Designing a minibinder against kanamycin kinase

The target is a kanamycin kinase from Streptosporangiaceae.

Target sequence: MSIEVTYDERLRAVPADREAYAAMVGGLKADLARLDAEGAADPSEVFRLLRRVGFGLVVLGEHGEAVSHLERALLLAGESPAARTAVRINLADAHRHAGDLGRAEPLYLEALAIAPSDMRDFALQHLAKHRIDQNRLDEAESLLRETLELREAKGDPELIASTERALAHCRRHTENPD

Starting binder sequence: MPTRQEVDDFFASVFAYAMENPRAGERFERMYDSNPDLDDPEAAAEFREILGGHLGDNLERQLEIFRRYLESR

All structures and binding effects described here are computed predictions, with nothing measured.

Trial 1 combines two binder swaps, R4L and E29A. Arg4, on the first helix, touches target Pro43 and hydrogen-bonds to the backbone of Leu76, while Glu29, on the second, forms salt bridges with target Arg48 and Arg52. Swap in both and the binder is predicted to bind much like the starting design, which remains the current lead. Leu4 rests against target Ser44, and Ala29 has no steady partner. The lost polar bonds may be worth little, or new hydrogen bonds elsewhere may compensate.

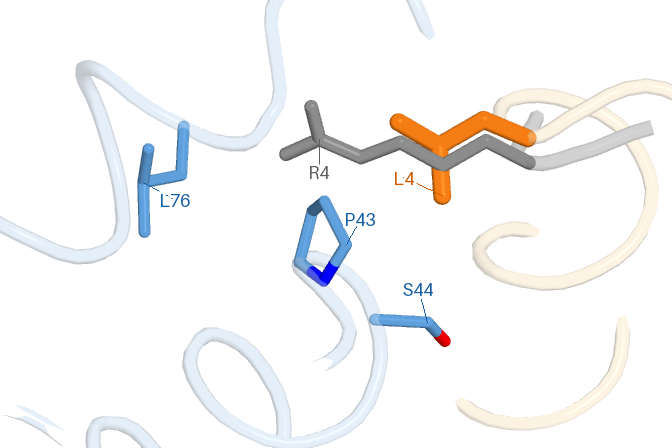
R4L near target Pro43, Ser44 and Leu76, with the old side chain gray, the new one orange and target residues blue. Here and below, any dashes link polar atoms that lie close in one sampled model; the text goes by what most predictions agree on, which may be fewer bonds.

Trial 2 makes S13Y and E20L on the first helix. Ser13 has no steady contact, whereas Glu20 hydrogen-bonds to target Gln125, His126 and Ser162 and pairs with Arg151. Together the swaps weaken predicted affinity. Tyr13 reaches target Ala82, Asp118 and Met119, but Leu20 keeps only nonpolar contacts with Phe122 and Leu159. Losing the glutamate's polar network is the likely cost, though neither swap is tested alone.

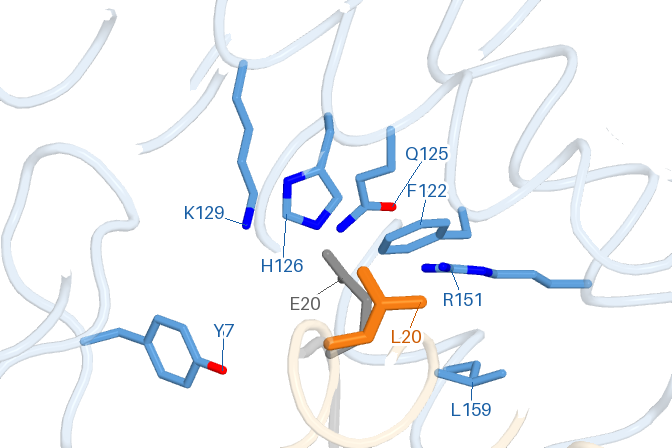
E20L among target Phe122, Gln125, His126, Arg151 and Leu159.

Trial 3 pairs D8S with A12L. Asp8 hydrogen-bonds to target Ser44 and touches Phe47, and Ala12, a helical turn along, lies against target Ala82 and Ala83. This variant's predicted engagement with the target fades sharply. The model cannot place the binder reliably, so there are no new contacts to read. Leucine may be too large for its site, but the serine could also contribute.

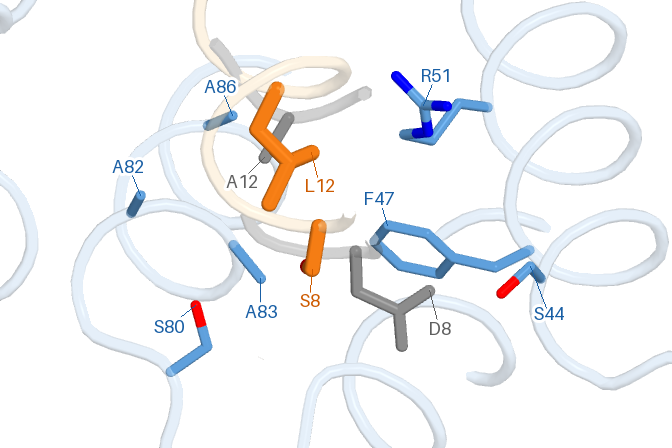
A12L and D8S with target Ser44, Phe47, Ala82 and Ala83.

Trial 4 tries A12S alone, at that same contact with target Ala82 and Ala83. With this swap, the modelled complex holds about as well as before, and the current lead stands. Ser12 touches the same alanines. Serine adds only a hydroxyl group, which the site apparently accommodates without reward.

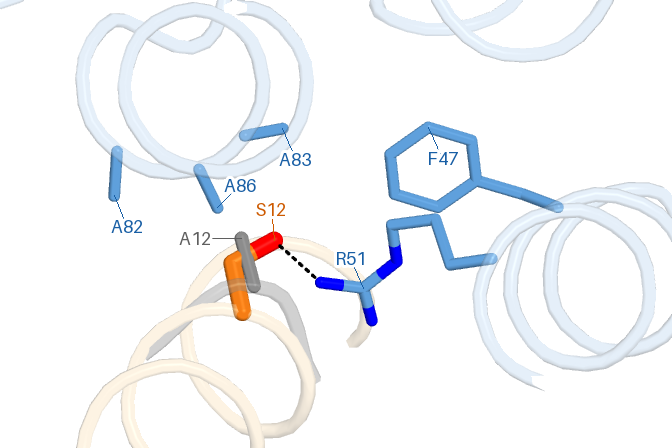
A12S beside target Phe47, Ala82 and Ala83.

Trial 5 makes A12M, replacing the methyl group that faces the target's alanines with a long, flexible side chain. Predicted binding suffers. Met12 keeps those neighbors and also reaches target Phe47, Arg51 and Ala86. More contact need not mean a better fit: the extra bulk probably keeps the helix from seating comfortably.

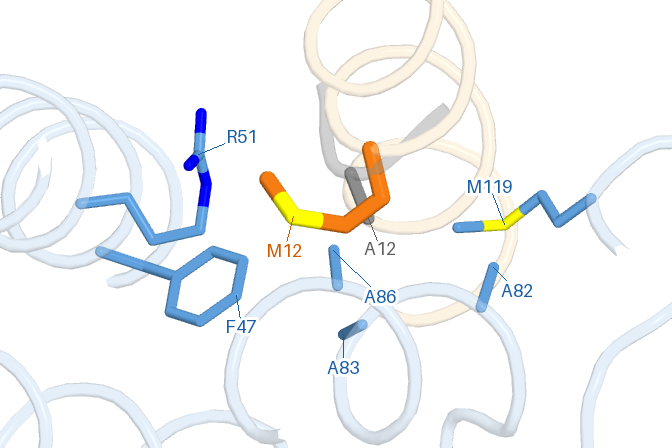
A12M with target Phe47, Arg51, Ala82, Ala83 and Ala86.

Trial 6 combines Y17F and E20R. Tyr17 hydrogen-bonds to target Asp156 and touches Leu159, and Glu20 holds its polar network around target Arg151. Swap these in and the result is predicted to be a much weaker binder. Phe17, lacking the hydroxyl, has no steady contact. Arg20 loses the network and brings a positive charge close to target Lys154. Charge reversal is a plausible cause, though its share cannot be separated from that of the missing hydroxyl.

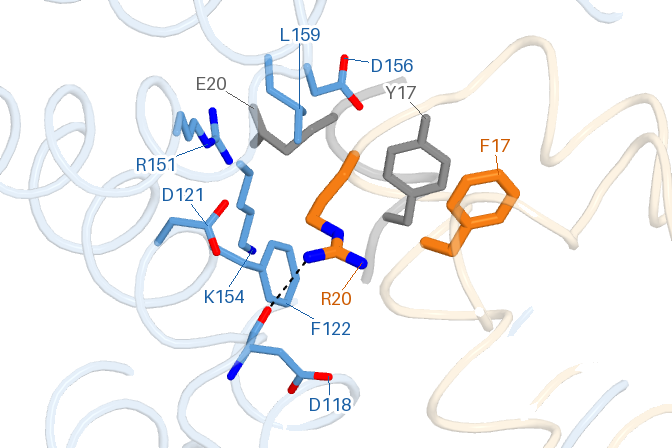
E20R and Y17F near target Arg151, Lys154, Asp156 and Leu159.

Trial 7 makes D8I, removing the aspartate that bonds to target Ser44 beside the ring of Phe47. The swap improves predicted affinity and becomes part of the current lead. Ile8 lies against both target residues, and binder Phe11 and Ala12 now also touch Phe47. A hydrophobic side chain probably suits this aromatic surface better than a carboxylate, which is costly to strip of water, even at the price of a hydrogen bond.

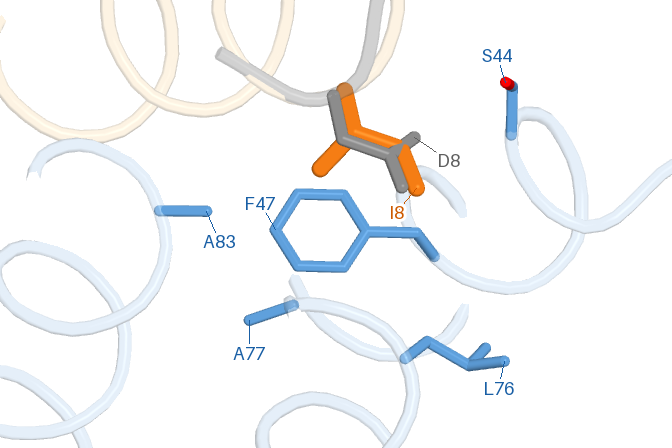
D8I beside target Ser44 and Phe47.

Trial 8 makes R4Q and E29N. In the current lead, Arg4 touches target Pro43, and Glu29 forms salt bridges with target Arg48, Arg51 and Arg52. The variant's engagement with the target likely intensifies, and both swaps are carried forward. Gln4 stays by Pro43, and Asn29 touches Arg52 without a salt bridge. Binder Phe15 gains contact with target Arg52 and Phe55, and the backbone of Ala12 bonds to Arg51. The arginines may be freed to settle around the first helix, but neither swap can be credited alone.

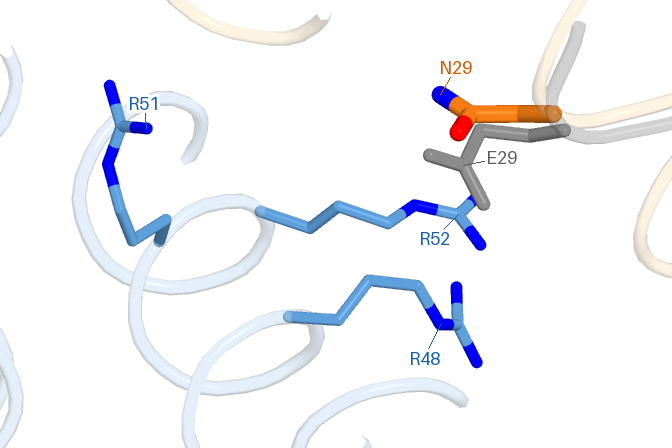
E29N facing target Arg48, Arg51 and Arg52.

Trial 9 makes L55T on the binder's third helix, where Leu55 has no steady contact with the target. Owing to this swap, the modelled complex weakens. Thr55 has no steady contact either, so the interface does not explain the result. Threonine is less hydrophobic and less favorable in helices than leucine, and it may unsettle the binder's own fold.

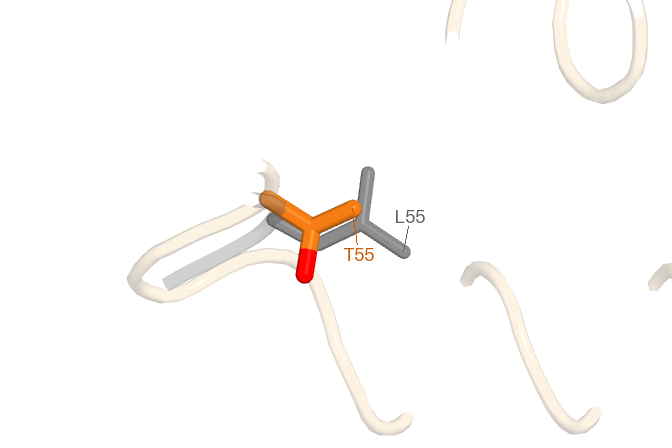
L55T, with no target residue near enough to be drawn.

Trial 10 makes F15Y in the middle of the first helix, where Phe15 lies against target Arg51, Arg52 and Phe55. Predicted binding improves, and Tyr15 joins the current lead. It touches target Arg48, Arg51 and Arg52 and hydrogen-bonds to Arg48. Tyrosine probably suits this cluster because its ring can rest along the arginine side chains while its hydroxyl engages a charged tip.

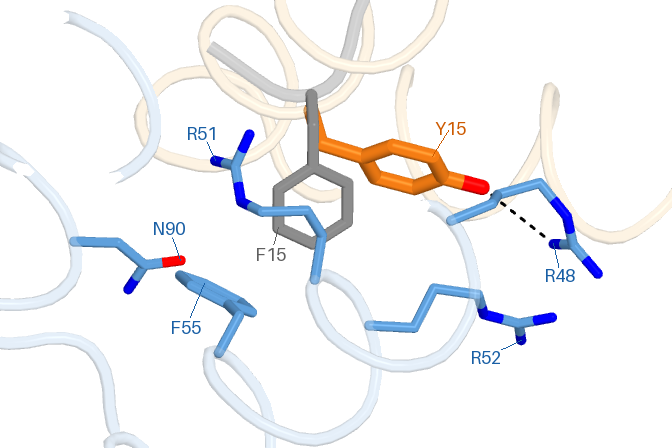
F15Y among target Arg48, Arg51, Arg52 and Phe55.

Trial 11 makes A12T, with Ala12 now sitting against target Phe47 and Ala83. Swap in threonine and the binder ends up far weaker in the prediction. Thr12 touches target Ala82, Ala83 and Met119 but no longer Phe47. Binder Phe11 also loses Phe47, and Tyr15 loses Arg51. Threonine branches right next to the backbone, so it may wedge the helix out of position in a space that tolerates the smaller serine and already disfavors methionine.

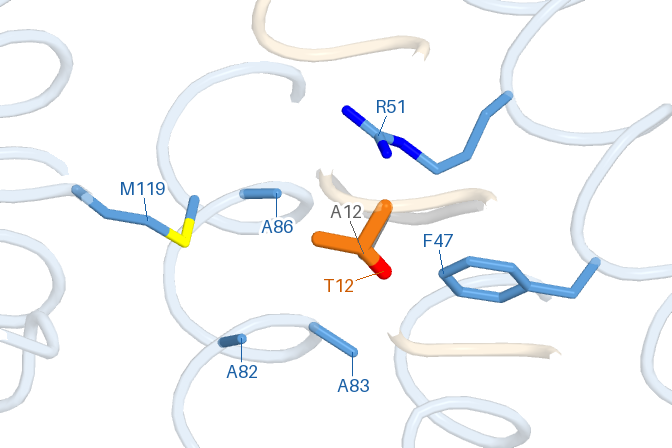
A12T with target Phe47, Ala82, Ala83 and Met119.

Trial 12 combines A16F and Y32V. Ala16 only grazes target Arg51, Ala86, Met119 and Phe122, while Tyr32, on the second helix, hydrogen-bonds to target Glu45 and touches Arg48. The pair greatly weakens predicted affinity. Phe16 presses against target Ala86, Ile89, Met119 and Phe122, Val32 keeps only Arg48, and binder Tyr15 loses its hydrogen bond to that arginine. Crowding at position 16, the lost bond to Glu45, or both could be responsible.

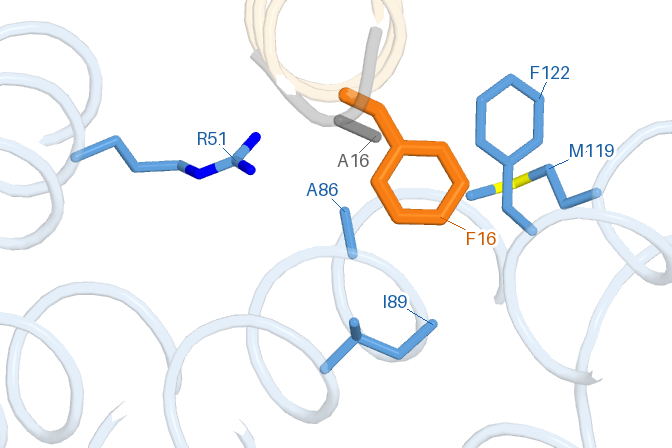
A16F among target Ala86, Ile89, Met119 and Phe122.

Trial 13 makes M19F near the end of the first helix, where Met19 touches target Phe55, Ile89 and Asn90. The variant's engagement with the target likely remains steady, and the current lead is kept. Phe19 retains Phe55 but otherwise lies against target Arg51 and Arg52. The ring appears to trade one set of contacts for another of similar value.

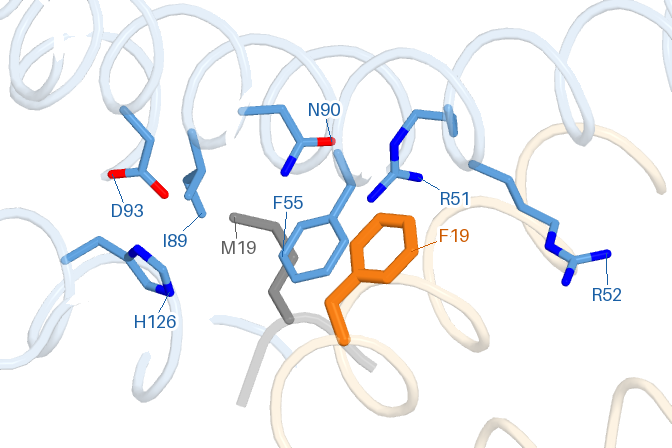
M19F with target Arg51, Arg52, Phe55, Ile89 and Asn90.

Trial 14 makes M19E, putting a charge in place of the methionine beside target Phe55, Ile89 and Asn90. The modelled complex is about as stable as before, so Met19 stays. Glu19 still touches Phe55, forms a salt bridge with target Arg51 and hydrogen-bonds to Asn90. This site offers both nonpolar and polar partners, which may be why methionine, phenylalanine and glutamate fare alike.

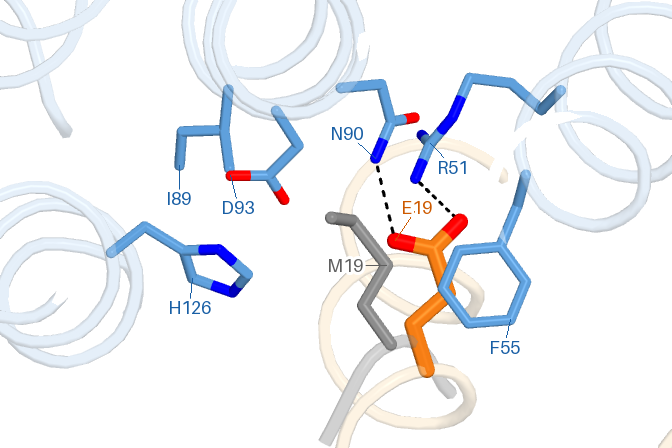
M19E with target Arg51, Phe55 and Asn90.

Trial 15 makes H54F on the third helix. His54 touches target Phe122, and its backbone hydrogen-bonds to Asp156. Predicted binding is essentially unaffected, and the histidine is retained. Phe54 preserves both interactions, as one might expect when one ring replaces another and the hydrogen bond belongs to the backbone.

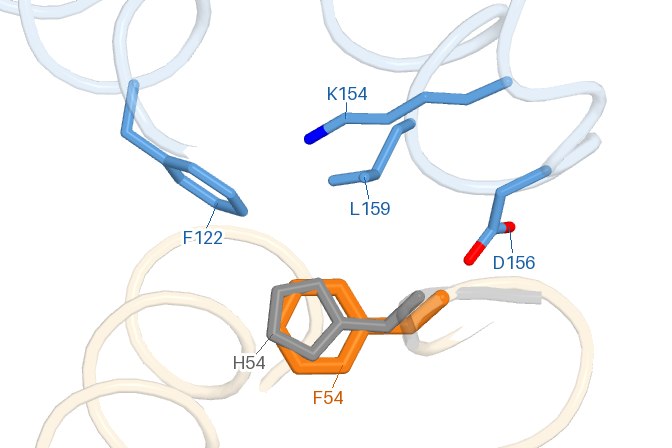
H54F near target Phe122 and Asp156.

Trial 16 pairs A12W with A16F. Ala12 sits against target Phe47 and Ala83, and Ala16 lightly brushes Arg51, Ala86, Met119 and Phe122. Swap in both rings and the binder is predicted to be far weaker. No trustworthy bound arrangement emerges. Large side chains on successive turns probably prevent the helix from approaching closely, although their separate effects are unknown.

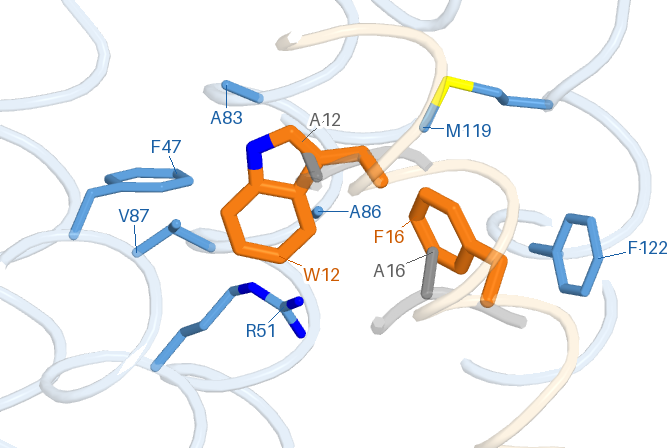
A12W and A16F with target Phe47, Ala83, Ala86, Met119 and Phe122.

The best design overall is the one from trial 10, carrying R4Q, D8I, F15Y and E29N. It is predicted to bind far better than the starting design, and its interface is modelled with confidence.

Final binder sequence: MPTQQEVIDFFASVYAYAMENPRAGERFNRMYDSNPDLDDPEAAAEFREILGGHLGDNLERQLEIFRRYLESR

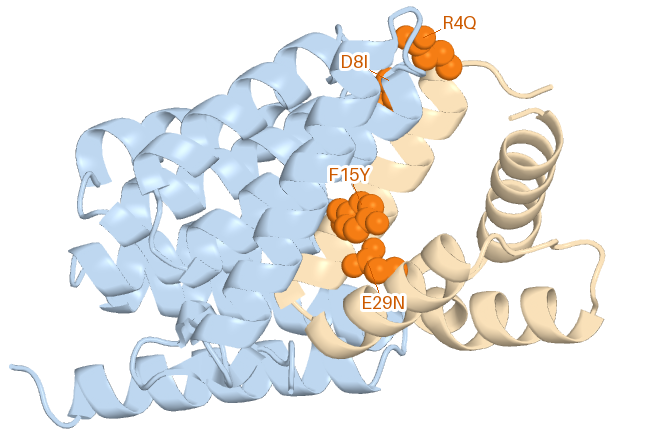
The final complex, with the target pale blue, the binder pale orange and the side chains that differ from the start as orange spheres.

The predictions favor a binder whose first helix lies close along this target and carries most of the interface. They favor hydrophobic isoleucine at position 8, working with Phe11 against target Ser44 and Phe47, and tyrosine at 15 among target Arg48, Arg51 and Arg52. Position 12 needs to be very small, either alanine or serine. Glutamine at 4 and asparagine at 29 are favored as a pair, and salt bridges from position 29 appear dispensable.

On evidence from paired swaps only, the predictions also support keeping Glu20 for target Gln125, His126 and Arg151, Tyr17 for target Asp156, Tyr32 for target Glu45, and alanine at 16. Position 19 accepts varied chemistry, and position 54 takes either ring tried. The things to avoid are bulk or branching at 12, threonine in place of Leu55 despite its lack of steady target contact, and probably a large ring at 16 or a nonpolar or positive side chain at 20.